# Antibody Fv variants against an archaeal MJ1316 domain protein

The target is an archaeal MJ1316 RNA cyclic group end recognition domain-containing protein, or possibly one domain of it.

Target sequence: MVYPREVLNKFKWTDGESLDDATIWYIHRGSPGDIMAISGRRIKNLGPGFFEVDDATIPYHRILRIEYRGEVVFDKEVESARQEKDSTTQQ

Starting antibody Fv: VH: EVQLVQSGAEVKKPGSSVKVSCKASGGTISNYAVSWVRQAPGQGLEWMGGIIPSGEVTNYAQKFQGRVTITADESTSTAYMELSSLRSEDTAVYYCARGQISRGYLGIYYDSWGQGTLVTVSS VL: NFMLTQPHSVSESPGKTVTISCTRSSGSIGSYGVYWYQQRPGSAPTTVIYRNDKRPSGVPDRFSGSIDSSSNSASLTISGLKTEDEADYYCQSYGRSLGQMVFGGGTKLTVL

The predicted pose of the binder on its target:
Amino acid sequence: MVYPREVLNKFKWTDGESLDDATIWYIHRGSPGDIMAISGRRIKNLGPGFFEVDDATIPYHRILRIEYRGEVVFDKEVESARQEKDSTTQQ
Amino acid sequence: EVQLVQSGAEVKKPGSSVKVSCKASGGTISNYAVSWVRQAPGQGLEWMGGIIPSGEVTNYAQKFQGRVTITADESTSTAYMELSSLRSEDTAVYYCARGQISRGYLGIYYDSWGQGTLVTVSS
Amino acid sequence: NFMLTQPHSVSESPGKTVTISCTRSSGSIGSYGVYWYQQRPGSAPTTVIYRNDKRPSGVPDRFSGSIDSSSNSASLTISGLKTEDEADYYCQSYGRSLGQMVFGGGTKLTVL
Repeated sequence: MVYPREVLNKFKWTDGESLDDATIWYIHRGSPGDIMAISGRRIKNLGPGFFEVDDATIPYHRILRIEYRGEVVFDKEVESARQEKDSTTQQ
Repeated sequence: EVQLVQSGAEVKKPGSSVKVSCKASGGTISNYAVSWVRQAPGQGLEWMGGIIPSGEVTNYAQKFQGRVTITADESTSTAYMELSSLRSEDTAVYYCARGQISRGYLGIYYDSWGQGTLVTVSS
Repeated sequence: NFMLTQPHSVSESPGKTVTISCTRSSGSIGSYGVYWYQQRPGSAPTTVIYRNDKRPSGVPDRFSGSIDSSSNSASLTISGLKTEDEADYYCQSYGRSLGQMVFGGGTKLTVL
């Protein structure tokens, strides 16, 4: 299971990596389609249950997708499919 | 309902730069994606790059990395594409497109296209 | 990187049905959606299918899209062909980034 908090912290704290190279797609009411995308350079802080952008605090569970250096590294729909893959379904 | 109006045709010399504008009328570009796609005479569509202005997100096709700069002015609802070091192969119609992400599926749906801007590069 | 391969041209008579294929060279065809654009001569492209099989408002229901995972391909099907359907058609999908549009080479549809 891949968790968005762990992915973002990896980029922040690993030598040779940077949050600046990430793009974060998340649920945001009031945006077109209720989704917003930001550059990781706009993240002020990675808290225990939330990340901070400008003056807003956004829960990690709202993250739908993280791209890093042009590649998808977290996708909520893919992670849901992985969990379902561990279940045996006859049909 | 939103209309994307692009700047007029341009004739440029090799080695120069061109900057094409794309203004959203009847809507906004804030927290929308704006992509730039070009089409050389008799050729297919080629993505150059895009921007999501409110998130400070830009992406460029590798082919154009270093030569293309995509910017936006949210206050005028206008996106810009600047292509430098022009060559004859850059002769094309340049399109902008505005899109949004549907929550149920993480793809960008581009449902509004500008009319196109012909850029001719000749000596 | 991946490619989307389309036939160069297709033709069919008015009232009949045509199918335009779009085969992806690597990665799953259905992972990030397939989009179809119609472009008439001298005009900007317009979207006729988004997210594999959805029609924008104003696109006739005789346009349909589908995915075949076994052949790693998408199809645009146009039934009840009309002369105004004569155009170039492009499929498009995303690479590993949502911002990176990748187009097929285009298919010229001729309605005889």

Every structure here is computed, and each effect on binding is a model's judgment of the interface, not a measurement. Binder residues are labelled heavy or light and numbered sequentially along each chain.

In the starting design, CDR-H2 lies against a target strand, with a backbone hydrogen bond between heavy Gly55 and target Ser39. Heavy Asn31, Tyr32 and Gln100 gather around target Pro32, in a loop, while heavy Ile101 rests on target Trp25 and Ile35. In CDR-L3, light Leu98 covers target Trp25 and Arg65, and light Arg96 forms a salt bridge with target Glu71. Each mutant is compared with the parent sequence, meaning the best design up to that point.

Mutant 1. Heavy p.Ile101Gly with light p.Arg96His is predicted to be harmless, and the parent sequence stays. Glycine gives up the CDR-H3 packing against target Trp25 and Ile35. Histidine trades the salt bridge and a backbone bond with target Val72 for a backbone bond to target Arg65. Neither original side chain seems essential here.

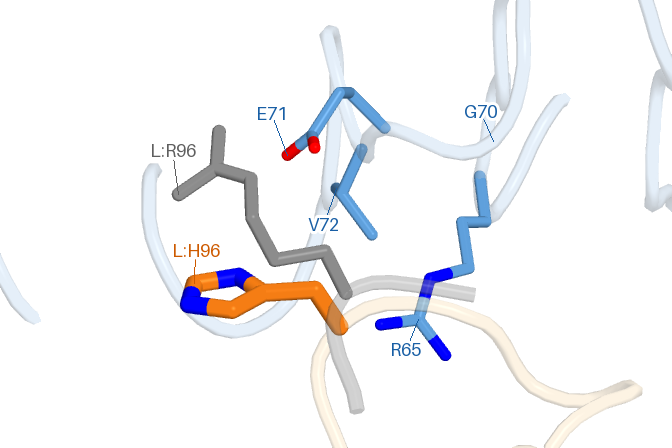
Light p.Arg96His, with the old side chain gray, the new one orange, and target Arg65, Gly70, Glu71 and Val72 blue. The close-ups each come from a single predicted structure, whose polar contacts are dashed; the text counts only contacts that most of the models share.

Mutant 2. Heavy p.Gly55Leu with heavy p.Ile101Tyr gives a large predicted loss. The model cannot place the antibody reliably, so there are no new contacts to read. Leucine may crowd the backbone pairing with target Ser39, or tyrosine may fit poorly against target Trp25 and Ile35.

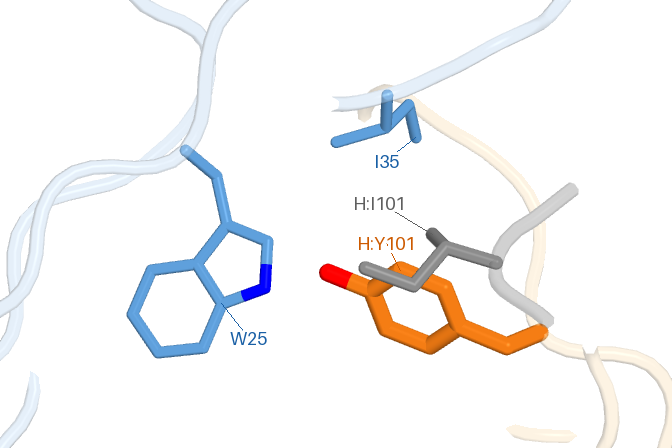
Heavy p.Ile101Tyr beside target Trp25 and Ile35.

Mutant 3. With heavy p.Gly55Ser and light p.Leu98Ile, the antibody is far less likely to bind, by the model. Its position is again uncertain. Even a small side chain may obstruct the approach to target Ser39, although isoleucine, which branches nearer the backbone than leucine, could also disturb packing on target Trp25 and Arg65.

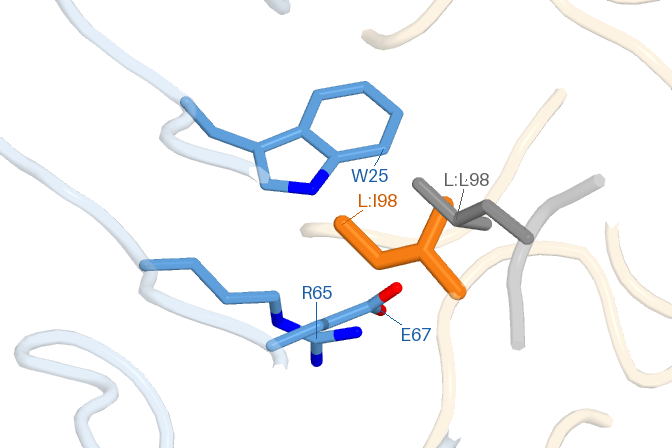
Light p.Leu98Ile with target Trp25, Arg65 and Glu67.

Mutant 4. Light p.Arg96Glu leaves predicted binding about the same and is not kept. The salt bridge to target Glu71 goes, while glutamate lies against target Val72 and makes a backbone bond to target Arg65. Heavy Leu106 also reaches target Trp25. Tolerance of a charge reversal suggests that the bridge contributes little.

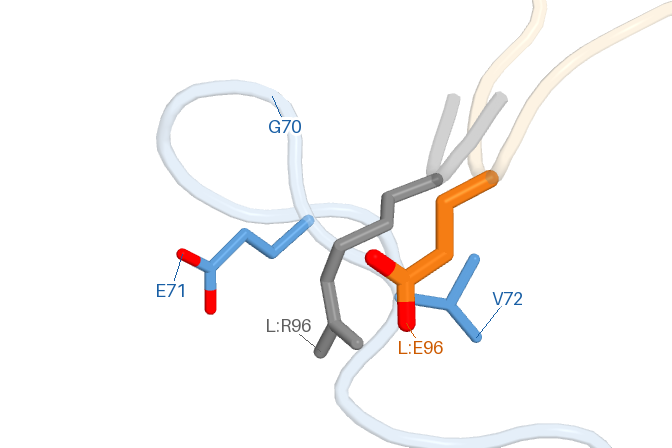
Light p.Arg96Glu near target Gly70, Glu71 and Val72.

Mutant 5. Heavy p.Ser102Met is predicted to be neutral, so the parent sequence stands. Both side chains only graze target Ile35 from CDR-H3, so the added hydrophobic bulk apparently finds nothing to fill. Some contacts elsewhere lapse without evident cost, including the hydrogen bond from heavy Gln100 to target Gly33.

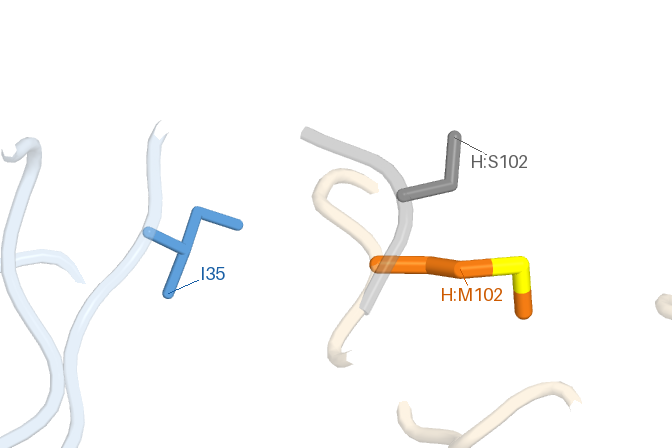
Heavy p.Ser102Met next to target Ile35.

Mutant 6. Heavy p.Tyr105Ile with light p.Leu98Ser brings a predicted gain and becomes the parent sequence. Serine stops packing against target Arg65, but keeps the contact with target Trp25 and the backbone bond to target Glu67, adding a side-chain hydrogen bond to that glutamate. Heavy Gln100 loses its hold on the target loop. The new bond may explain the gain, but heavy position 105 could contribute indirectly, despite having no stable target contact before or after.

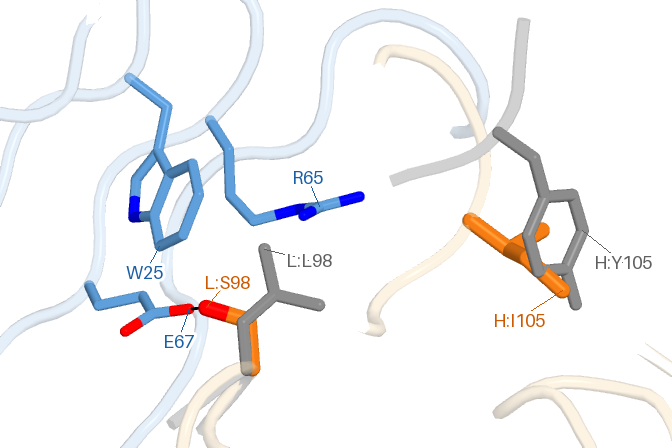
Light p.Leu98Ser and heavy p.Tyr105Ile, with target Trp25, Arg65 and Glu67.

Mutant 7. Heavy p.Ile108Val with light p.Arg96Gln makes little predicted difference and is set aside. Valine loses a glancing contact with target Trp25, and glutamine loses the backbone bond to target Val72. New packing, of heavy Val57 on target Ala37 and heavy Gln100 on target Pro32, may compensate.

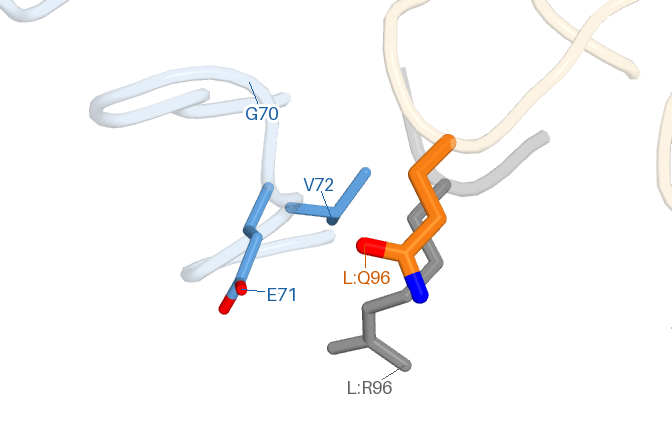
Light p.Arg96Gln alongside target Gly70, Glu71 and Val72.

Mutant 8. Light p.Ser97Gln and light p.Ser98Asp together are predicted to be very harmful. In the parent sequence these serines meet target Gly70 and Glu67, respectively, but the mutant has no dependable placement. Repulsion between aspartate and target Glu67 is plausible, though the larger glutamine may also matter.

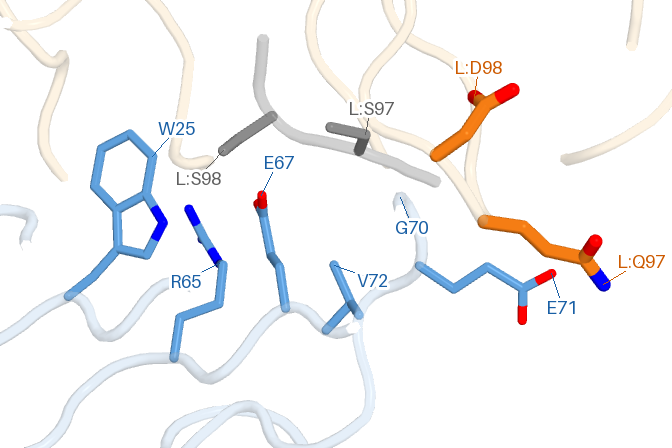
Light p.Ser98Asp and p.Ser97Gln laid onto the parent sequence's pose, near target Trp25, Arg65, Glu67 and Gly70.

Mutant 9. The antibody carrying heavy p.Tyr32Phe and light p.Ser97Tyr is predicted to bind worse. Phenylalanine in CDR-H1 still rests on target Pro32, and light Tyr97 still meets target Gly70. These contacts do not explain the loss.

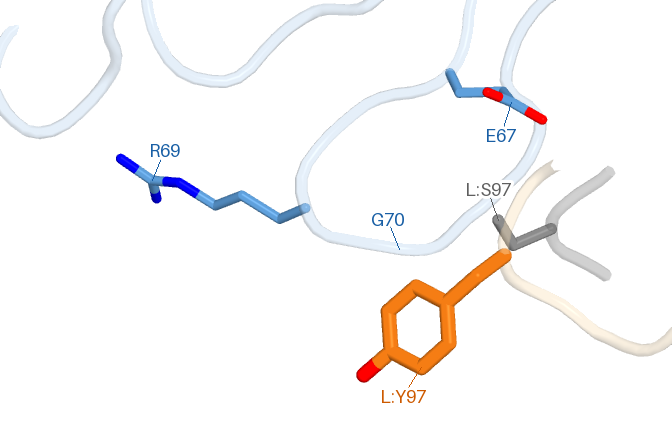
Light p.Ser97Tyr beside target Glu67, Arg69 and Gly70.

Mutant 10. Heavy p.Gly55Ile with heavy p.Arg103Ile produces a large predicted loss. No reliable complex emerges. Isoleucine at heavy position 55 may block the backbone pairing with target Ser39, while replacing heavy Arg103 may sacrifice its packing along target Ile27 and Ile35.

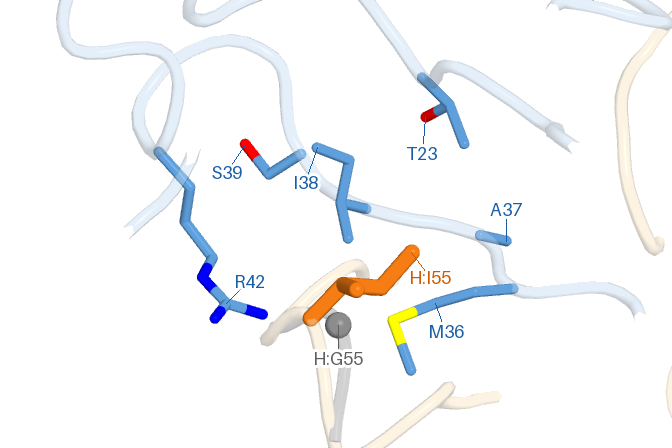
Heavy p.Gly55Ile laid onto the parent sequence's pose, near target Ala37, Ile38, Ser39 and Arg42.

Mutant 11. Heavy p.Leu106Gly is predicted to be harmful. The leucine leans on target Arg65, whereas glycine makes no lasting contact. Arginine's long hydrocarbon stem offers a packing surface, so the cost probably reflects losing that contact, perhaps along with a more flexible CDR-H3.

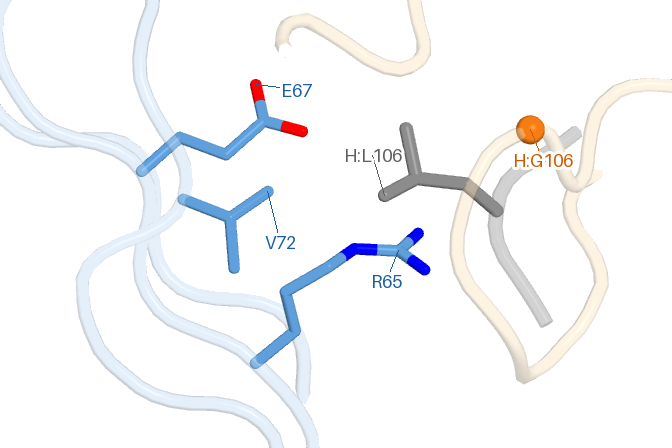
Heavy p.Leu106Gly with target Arg65, Glu67 and Val72.

Mutant 12. Light p.Arg96Tyr with light p.Ser98Thr is less likely to bind, by the model. Tyrosine only skims the target and lacks the backbone bond to target Val72. Threonine keeps the packing on target Trp25 and the side-chain bond to target Glu67, but loses its backbone bond there. CDR-L3 may sit less snugly, through either mutation or both.

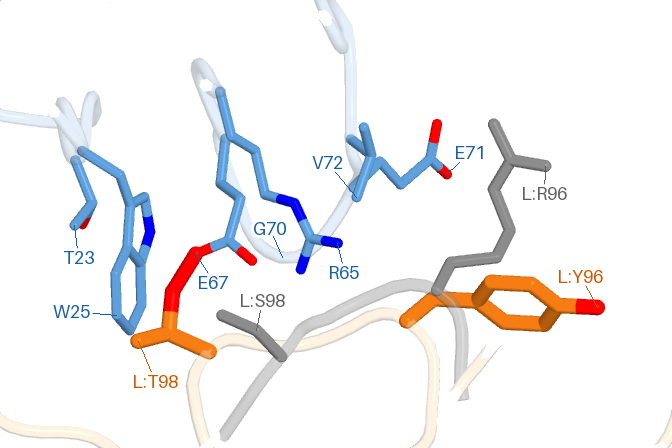
Light p.Ser98Thr and p.Arg96Tyr near target Trp25, Glu67, Glu71 and Val72.

Mutant 13. Heavy p.Gln100Tyr gives a large predicted gain and becomes the parent sequence. By this stage the glutamine has no consistent target contact, whereas tyrosine packs against target Pro32 and Gly33. Aromatic rings sit well on proline rings and on the exposed backbone of glycine, which probably explains the effect of this single CDR-H3 mutation.

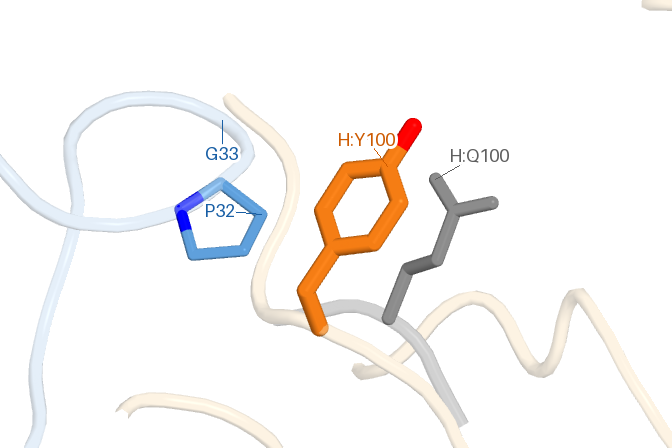
Heavy p.Gln100Tyr beside target Pro32 and Gly33.

Mutant 14. With heavy p.Gly55Gln, the antibody is predicted to bind far worse. The model no longer settles on a trustworthy arrangement. This time the glycine is replaced alone, and the result matches the paired mutants carrying leucine, serine or isoleucine there. Pairing with target Ser39 probably needs glycine's small size or its unusual backbone angles.

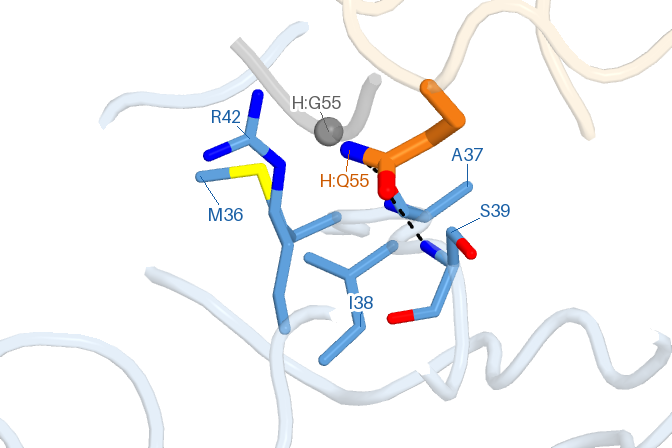
Heavy p.Gly55Gln with target Met36, Ala37, Ile38, Ser39 and Arg42.

Mutant 15. Heavy p.Glu56Asp, heavy p.Ser102Glu and light p.Ser98Arg are together predicted to be helpful, and all three enter the parent sequence. Aspartate keeps the salt bridge to target Arg41 and now packs against it, but loses the bridge to target Arg42. Heavy Glu102, like the serine, only brushes target Ile35. Light Arg98 gives up serine's side-chain hydrogen bonds and lies along target Trp25 and Arg65, despite the nearby like charge, while light Ser97 gains a hydrogen bond to target Glu67 and contact with target Gly70. Better packing may outweigh the repulsion, but no single mutation can take the credit.

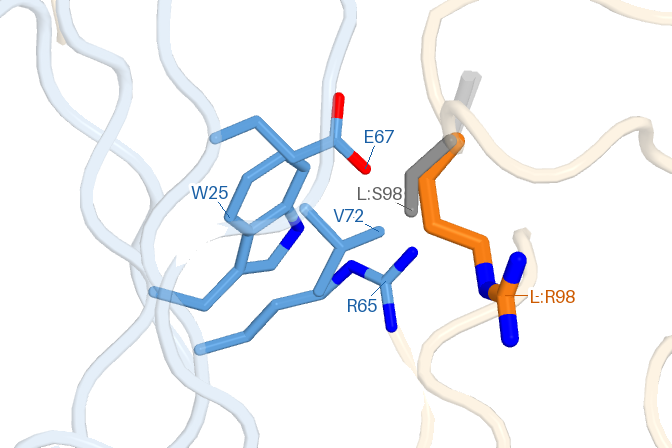
Light p.Ser98Arg among target Trp25, Arg65, Glu67 and Val72.

Mutant 16. Combining heavy p.Tyr32Arg, p.Ile52Leu and p.Ile101Leu causes a large predicted loss. Heavy Arg32 still meets target Pro32, heavy Leu101 keeps isoleucine's partners, and heavy Leu52 packs on target Trp25, where isoleucine only grazed target Met36 and Ala37. Although heavy Ser54 and Asp56 gain contacts, the backbone bond between heavy Gly55 and target Ser39 disappears. A shifted CDR-H2 may be responsible, but the three mutations cannot be separated.

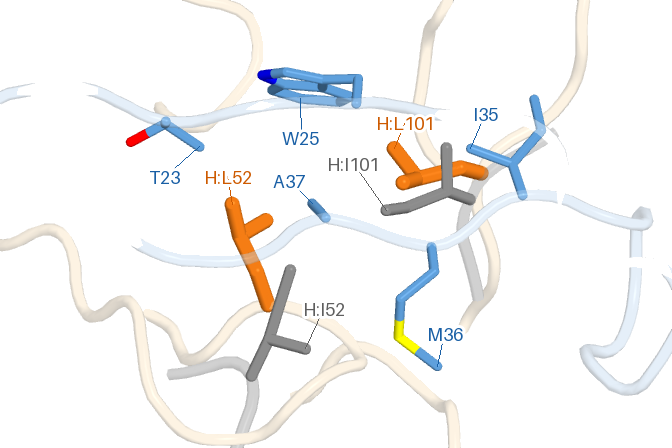
Heavy p.Ile101Leu and p.Ile52Leu near target Trp25, Ile35, Met36 and Ala37.

The best design overall is mutant 15, which is predicted to bind far better than the start, with a confidently modelled interface. Relative to the start, it carries heavy p.Glu56Asp, p.Gln100Tyr, p.Ser102Glu and p.Tyr105Ile, plus light p.Leu98Arg.

Final sequence: VH: EVQLVQSGAEVKKPGSSVKVSCKASGGTISNYAVSWVRQAPGQGLEWMGGIIPSGDVTNYAQKFQGRVTITADESTSTAYMELSSLRSEDTAVYYCARGYIERGILGIYYDSWGQGTLVTVSS VL: NFMLTQPHSVSESPGKTVTISCTRSSGSIGSYGVYWYQQRPGSAPTTVIYRNDKRPSGVPDRFSGSIDSSSNSASLTISGLKTEDEADYYCQSYGRSRGQMVFGGGTKLTVL

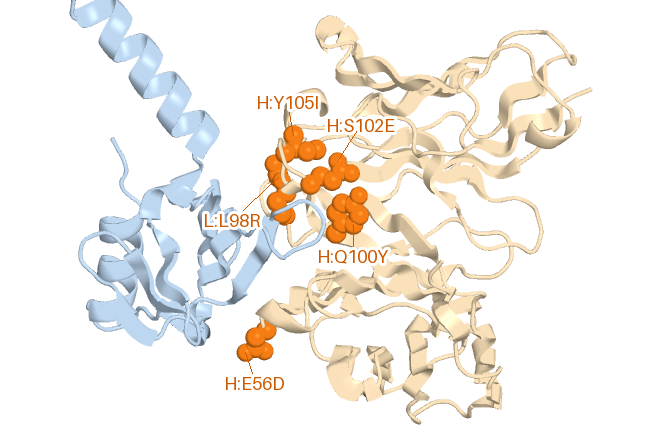
The whole final complex, with the target pale blue, the binder pale orange, and side chains that differ from the start as orange spheres.

Against this target, the predictions most clearly favor three heavy-chain residues: Gly55 for backbone pairing with target Ser39, an aromatic Tyr100 against target Pro32 and Gly33, and a hydrophobic Leu106 along target Arg65. With less certainty, they favor an acidic residue at heavy position 56 beside target Arg41, a small serine at light position 97, and arginine or serine at light position 98, touching target Trp25 while keeping the backbone bond to target Glu67. Light position 96 and heavy position 102 accept varied side chains.

Above all, the predictions argue against replacing heavy Gly55 or stripping the side chain from heavy Leu106. Combined mutants also advise caution with aspartate or beta-branched residues at light position 98, bulk at light position 97, and any repacking that disturbs the backbone bond to target Ser39.